Biochemist: What is the target, and where does the binder sit?

Structural biologist: It is a bacterial DUF4258 domain-containing protein. Our binder, a nanobody, is modelled against a face of its strands, along with neighboring helix and loop residues. All structures and binding effects here are computed predictions, with no experimental measurements behind them.

Biochemist: The target sequence is: MIIIKSKNNIPIRLTKERWCHIISRHPELIDQKERILETIAEPEIIQEGDFGELIAIKFYKETPLTSKYLVVIYKEIESFDGFVITAYYTNKPSERRKIIWKQ

The starting nanobody is: ELQLVESGGGLVQAGGSLTVSCAASGFTLDTLATGWSRQAPGKERELVAYIYFNGYTSYEDTVKGRFTISRDNAKNTLYLQMNSLKPEDTAMYYCARIDDDYPGYTYWGQGTQVTVSG

The predicted pose of the binder on its target:
């Protein structure tokens, strides 16, 4: 299990189960774990999910796909805990969601 | 084939309680986020409650403290226990599977009607 501090300084857990789920859905992320951690810690944009999930987004010039934005979705539980939900690359981050932080 | 079948709706007096359920087939509930939405006549569909893969739950503010989402993994069934019901809770209730990749709901069933009188 890996822990990384979010932009809000909250410890976010990436469990083995969640990592296996992410690479099962997105096999191209097998070597991208460090970028997932970086995107949680140093995002360019954070959007709000429907139940207050945090959607961290970071641009990467070179990726294993043609898509360049790494999206990491995570949940903060109060001020002391959190967990990663999923991650993926896209070229079209959501345009409808509220931006709650921007670099 | 993915299926979600809601049941348990009905007529209930204000202040009463009701449990709706959703039988899932074609996937297992403990690998994805699943939840309930509702749609009242003339209104947009709104999210009510989620349960995440790890069992953590989230609720829309107007139902917090009154509604409880749960699942029974052995029966592959999702529940919504609704207490202290109000006339404004009257709606068609839908369960949904939520794609982890967050562009929105990927599937929902035909719904079950909940009507709160009084």
């Amino acid at each position: 299990m890996i822990i990384i501090k979010s932009k809000n300084n909250i410890p976010i857990r990436l469990t083995k189960e969640r990592w296996c789920h992410i690479i099962s859905r997105h096999p191209e992320l097998i070597d991208q774990k460090e970028r997932i951690l970086e995107t949680i810690a140093e995002p360019e944009i954070i959007q709000e999910g429907d139940f207050g999930e945090l959607i961290a987004i970071k641009f990467y010039k070179e990726t294993p796909l043609t898509s360049k934005y790494l999206v990491v979705i995570y949940k903060e539980i109060e001020s002391f805990d959190g967990f990663v939900i999923t991650a993926y690359y896209t070229n079209k981050p959501s345009e409808r969601r509220k931006i709650i932080w921007k670099q | 084939e993915l299926q979600l079948v809601e049941s348990g709706g009905g007529l209930v007096q204000a202040g009463g309680s009701l449990t709706v359920s959703c039988a899932a087939s074609g996937f297992t509930l403990d690998t994805l986020a699943t939840g309930w939405s509702r749609q009242a006549p003339g209104k947009e569909r709104e999210l009510v409650a989620y349960i995440y893969f790890n069992g953590y739950t989230s609720y829309e503010d107007t139902v917090k403290g009154r509604f409880t989402i749960s699942r029974d993994n052995a029966k592959n069934t999702l529940y919504l226990q609704m207490n202290s019901l109000k006339p404004e809770d009257t709606a068609m209730y839908y369960c949904a599977r939520i794609d982890d990749d967050y562009p929105g709901y990927t599937y929902w069933g035909q719904g079950t009607q909940v009507t709160v009188s009084g």

Numbering runs sequentially along each chain, without an antibody scheme. Each round edits the template, meaning the best nanobody so far. Round one is N54Y in CDR2, where the asparagine rests against target F83. What happens?

Structural biologist: It scores far below the template. The tyrosine keeps that contact and hydrogen-bonds to target T15, but binder Y56 loses its hold on F83. The larger ring may crowd its neighbor.

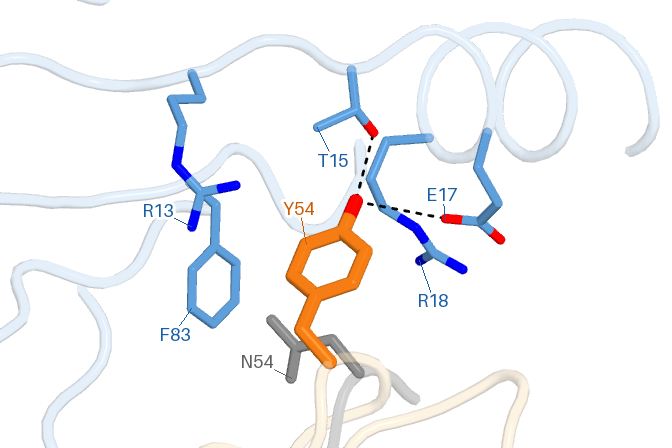
N54Y near target T15, R18 and F83, with the old side chain gray, the new one orange and target residues blue. Throughout, dashed lines are the polar contacts of just the one model drawn; the text counts only contacts that most of the models share.

Biochemist: Round two combines Y52K and Y59W in CDR2 with D100F and P103E in CDR3. Y52 touches target E53, F83 and I85, while D100 pairs with target R18 and hydrogen-bonds to H21. The other two have no consistent partner.

Structural biologist: The set is computed to be strongly unfavorable. No reliable binding arrangement emerges. Removing an aromatic contact and a salt bridge together is a plausible cause, but the four edits cannot be separated.

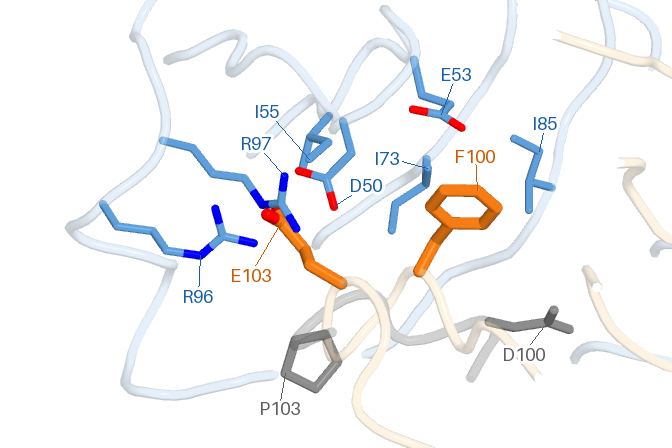
D100F and P103E laid onto the earlier pose, near target E53, I73, I85 and R97.

Biochemist: Round three pairs S58Y with D101I. S58, in CDR2, touches target F51. D101, in CDR3, forms a salt bridge with target R25 and hydrogen bonds with H26 and Y88.

Structural biologist: That is expected to hurt. Neither new side chain holds a lasting contact, so the pair probably gives up useful interactions for bulk that finds no partner.

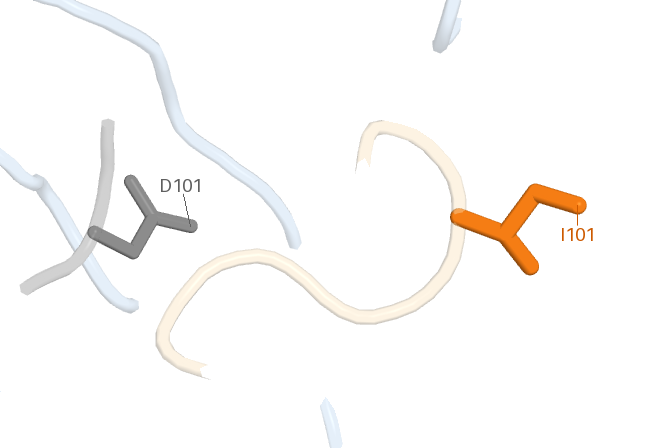
D101I with the old binder laid onto the new pose and no target residue close enough to draw.

Biochemist: Round four brings F53Y and D101Y. F53, in CDR2, lies against target R18, F83 and I85, and D101 has the polar contacts just described.

Structural biologist: The pair is predicted to improve binding and becomes the template. Y53 keeps the ring contacts and adds a hydrogen bond to the backbone of target V84, while Y101 lies along target R25. Either the added hydroxyl or the ring beside arginine could contribute.

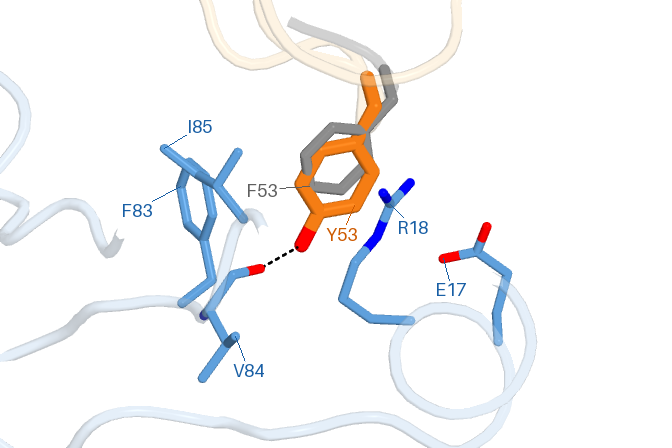
F53Y among target R18, F83, V84 and I85.

Biochemist: Round five is A33V in CDR1, where the alanine touches target F51.

Structural biologist: It scores above the template and is carried forward. Valine meets the same ring, and its two extra methyl groups probably fill the space beside it more snugly.

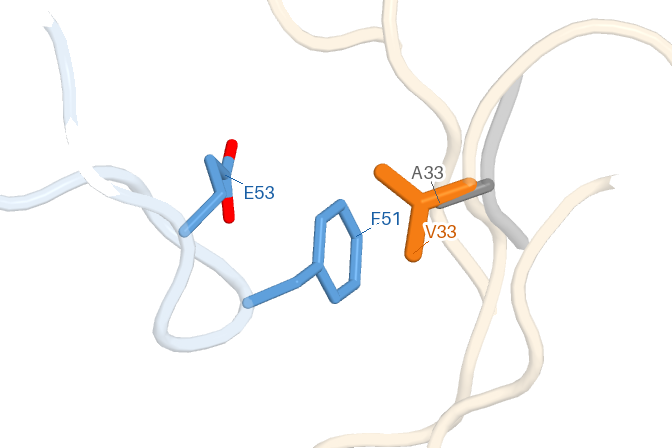
A33V beside target F51 and E53.

Biochemist: Round six combines T31V, V33A, Y52L and G104D. T31 in CDR1 meets target R18 and H21, V33 meets F51, and Y52 contacts F51, K75, F83 and I85. G104 in CDR3 makes backbone hydrogen bonds to target Y88 and R97.

Structural biologist: This is predicted to impair binding severely, and the nanobody has no dependable placement. Shrinking two contact residues could loosen the fit, and replacing glycine could strain CDR3, but no single edit can be blamed.

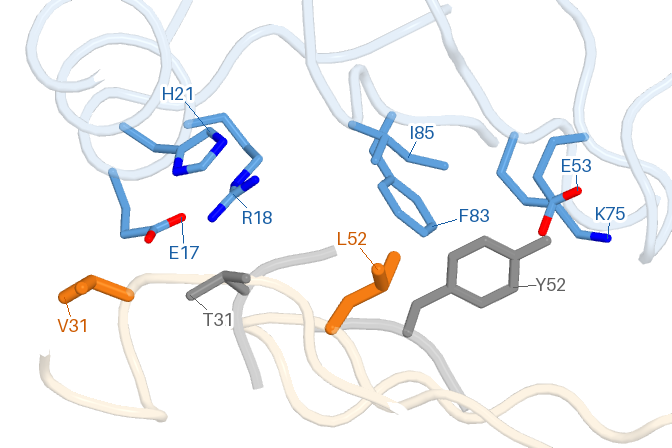
Y52L and T31V near target R18, H21, K75, F83 and I85.

Biochemist: Round seven makes Y53F and Y101D, replacing the tyrosine bonded to target V84 and the one lying along target R25.

Structural biologist: The variant falls far below the template. F53 retains the ring contacts without the backbone bond. D101 forms a salt bridge with target R25 and a hydrogen bond to H26, but these apparently fail to compensate, as binder L32, P103 and T106 also lose contacts.

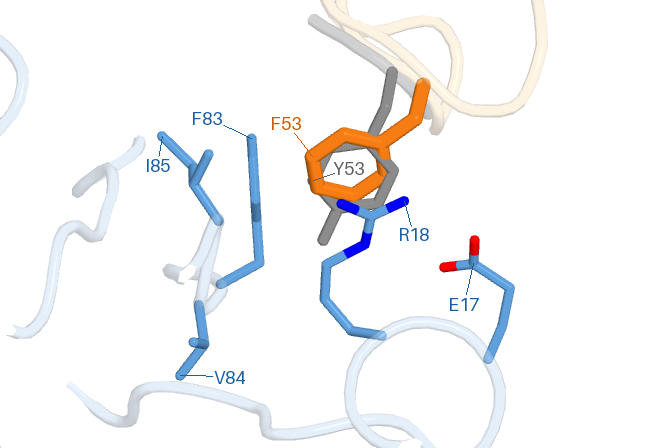
Y53F beside target R18, F83, V84 and I85.

Biochemist: Round eight is Y53F alone. What does removing the hydroxyl that reaches target V84 do?

Structural biologist: It is computed to be unfavorable. Phenylalanine still touches target R18, F83 and I85, but cannot make that hydrogen bond, and binder T31 slips off target H21. With the edit isolated, the hydroxyl looks useful, perhaps because it fixes the ring's position.

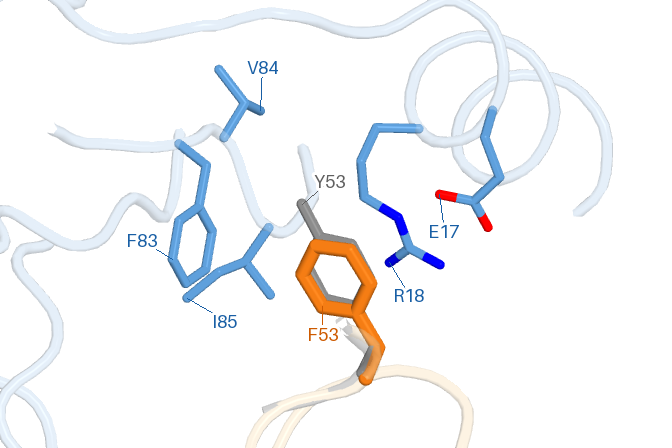
Y53F with target V84 and nearby R18, F83 and I85.

Biochemist: And round nine, Y101D alone, exchanging the ring against target R25 for an acid?

Structural biologist: That is expected to hurt considerably. The aspartate pairs with R25, yet binder L32 leaves target I85 and T86, and binder P103 also leaves T86. In this template, the salt bridge seems to come at the cost of packing elsewhere.

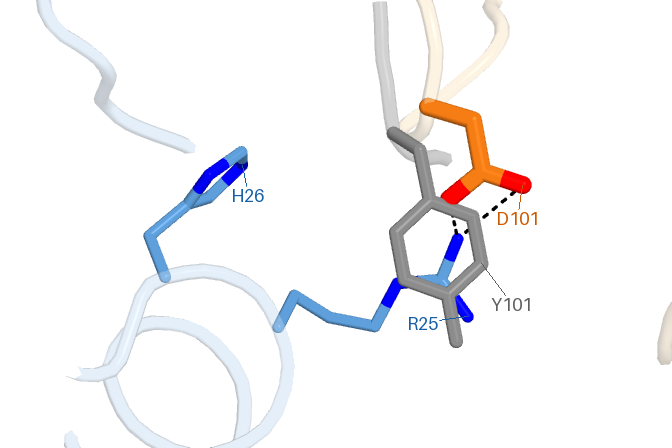
Y101D beside target R25 and H26.

Biochemist: Round ten couples the same Y101D with T34S in CDR1, where the threonine only grazes target F51.

Structural biologist: It scores below the template. Serine likewise just brushes F51, and D101 again pairs with target R25. The drop is smaller than with Y101D alone, though serine's own contacts do not explain why.

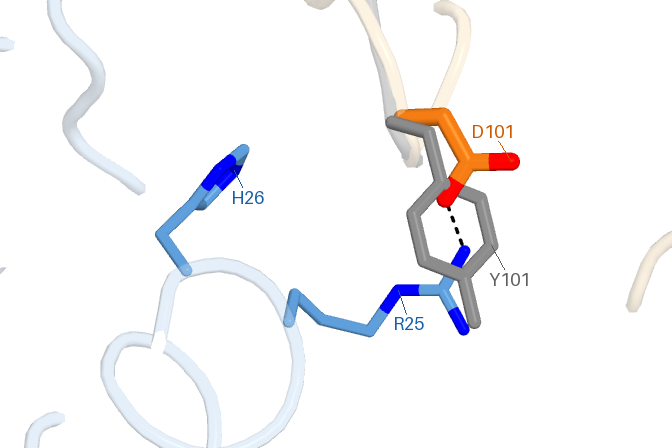
Y101D with target R25 and H26 alongside.

Biochemist: Round eleven is D100N. In this template, the aspartate hydrogen-bonds to target H21 and forms a salt bridge with R25.

Structural biologist: The edit is computed to be strongly unfavorable. Asparagine hardly reaches R25, the H21 bond disappears, and binder Y101 loses R25 too. Since the amide is nearly the same size as the acid, the missing charge is the likely cause.

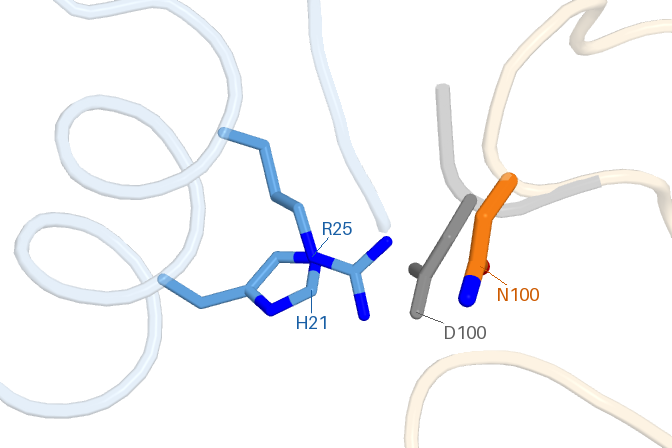
D100N beside target H21 and R25.

Biochemist: Round twelve makes Y53R and Y56F in CDR2. Y53 contacts target R18, F83, V84 and I85, while Y56 covers target I77 and F83.

Structural biologist: The pair scores far below the template, with no trustworthy docked structure. An arginine beside target R18 could be repelled while also sacrificing aromatic packing, although the lost hydroxyl at binder position 56 may contribute.

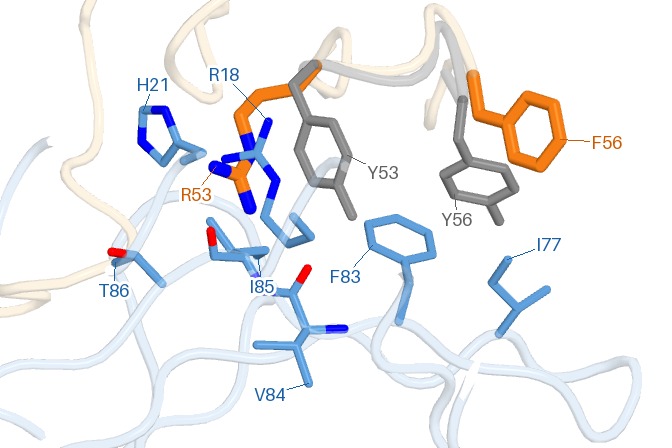
Y53R and Y56F laid onto the earlier pose, near target R18, I77, F83 and I85.

Biochemist: Round thirteen combines V33I, Y50K, Y52D and R97Y, spanning all three CDRs. All four old residues touch target F51, binder R97 only faintly. Both tyrosines hydrogen-bond to its backbone and also meet target K75.

Structural biologist: Together they are predicted to impair binding greatly, leaving the pose uncertain. Lysine at 50 would face another positive charge, and aspartate at 52 would sit by hydrophobic target F83 and I85. Both are plausible liabilities, but neither is isolated.

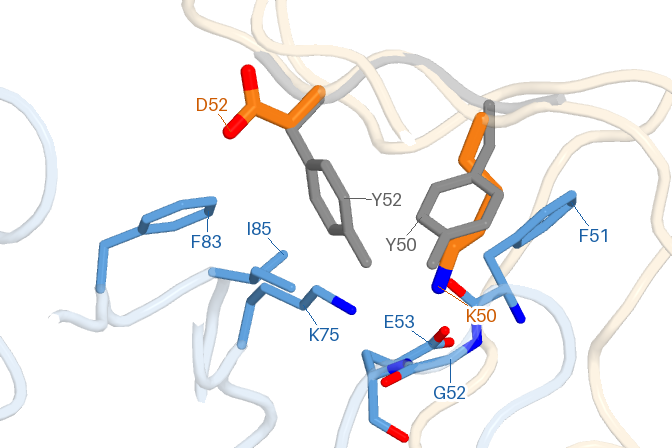
Y52D and Y50K laid onto the earlier pose, near target F51, K75, F83 and I85.

Biochemist: Round fourteen combines Y50E, S58G, Y101D and Y102N. Y50 hydrogen-bonds to target F51 and K75, and Y101 rests on target R25. S58 and Y102 have no regular partner in this template.

Structural biologist: This set is computed to be favorable, and all four edits enter the template. E50 stays against target F51 and forms a salt bridge with K75, D101 pairs with R25, and G58 and N102 make no persistent contact. The new pairing with K75 is an attractive explanation, though altered loop shape could matter too. Y101D is unfavorable alone, so its cost is either outweighed or changed by the accompanying edits.

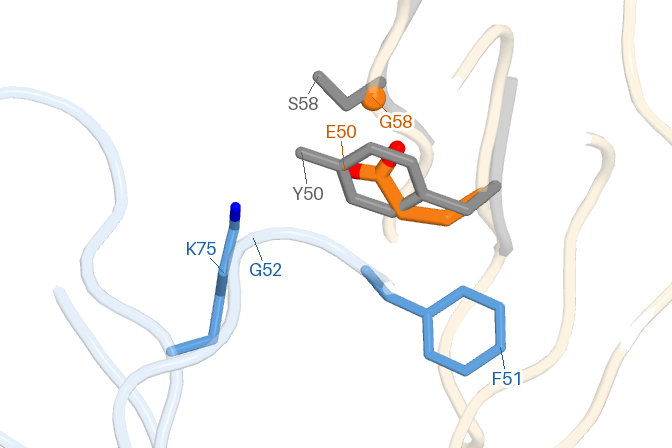
Y50E and S58G near target F51, G52 and K75.

Biochemist: Round fifteen is L32I in CDR1. The leucine nestles against target I85 and T86.

Structural biologist: It is expected to hurt substantially. Isoleucine holds neither contact, and binder T31, A96 and T106 lose contacts as well. Branching closer to the backbone probably spoils the fit despite the unchanged size.

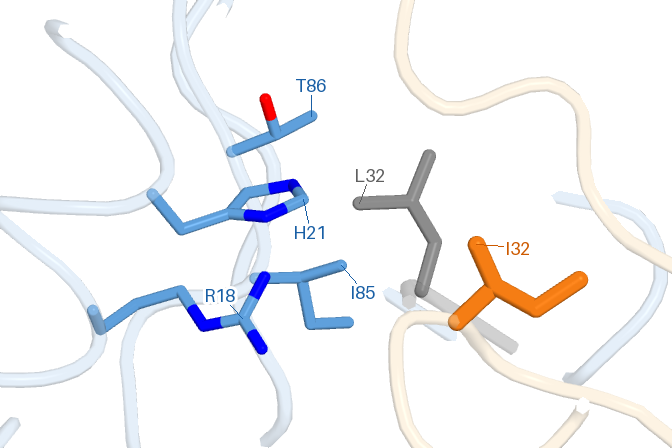
L32I near target R18, H21, I85 and T86.

Biochemist: Round sixteen is D100W, replacing the acid that engages target H21 and R25.

Structural biologist: It scores far below the template. The pose shifts, with tryptophan reaching a different patch that includes target E53, I55, I73 and I85. Binder T31 loses target R18 and H21, and binder L32 loses I85. The new packing apparently cannot repay the lost salt bridge and CDR1 contacts.

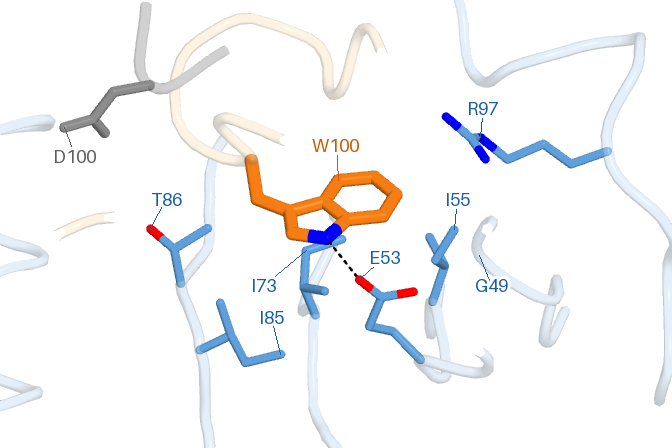
D100W with the old binder laid onto the new pose, near target E53, I55, I73 and I85.

Biochemist: Round seventeen pairs V33A with Y53F. The valine touches target F51, and the tyrosine bonds to the backbone of target V84.

Structural biologist: The pair is predicted to impair binding sharply. Both smaller residues keep their packing partners, but the V84 bond goes and binder T106 leaves target F51. That fits the separate results favoring valine and tyrosine here.

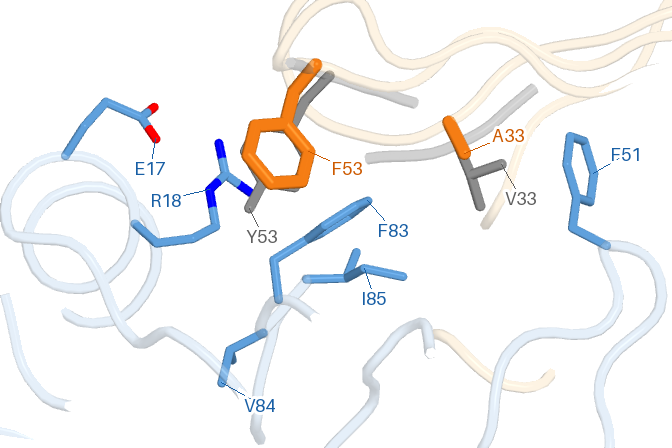
Y53F and V33A near target R18, F51, F83, V84 and I85.

Biochemist: Which design is best overall?

Structural biologist: The template from round fourteen, which scores far above the start and has a confidently predicted interface. It differs from the start by A33V, Y50E, F53Y, S58G and Y102N.

Its sequence is: ELQLVESGGGLVQAGGSLTVSCAASGFTLDTLVTGWSRQAPGKERELVAEIYYNGYTGYEDTVKGRFTISRDNAKNTLYLQMNSLKPEDTAMYYCARIDDDNPGYTYWGQGTQVTVSG

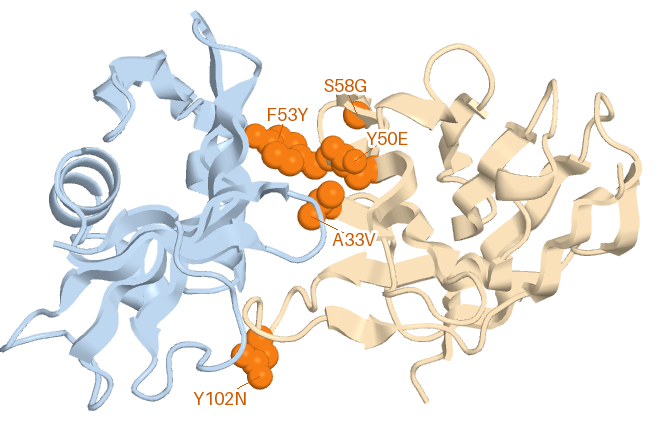
The whole final complex, with the target pale blue, the binder pale orange and side chains that differ from the start as orange spheres.

Biochemist: So what does this target want from a binder?

Structural biologist: The predictions favor close packing around two hydrophobic patches, bordered by complementary charges. Binder Y52, Y53 and Y56 cover the patch around target F83 and I85, with tyrosine preferred at 53, where it reaches the backbone of V84. Leucine suits binder position 32 beside target I85 and T86, and valine is favored over alanine at 33 against the other patch, target F51.

They also favor aspartate at binder position 100, facing target H21 and R25. Glutamate at 50 complements target K75, though its support comes only from a combined edit. Position 101 depends on context: tyrosine scores above aspartate in isolation, yet the best design carries aspartate.

The edits to avoid, by these predictions, are those that neutralize or enlarge D100, move the branch in L32, or put tyrosine at 54, along with combinations that strip the rings from 52 or 53. A new contact is not expected to help when it unseats the packing around it.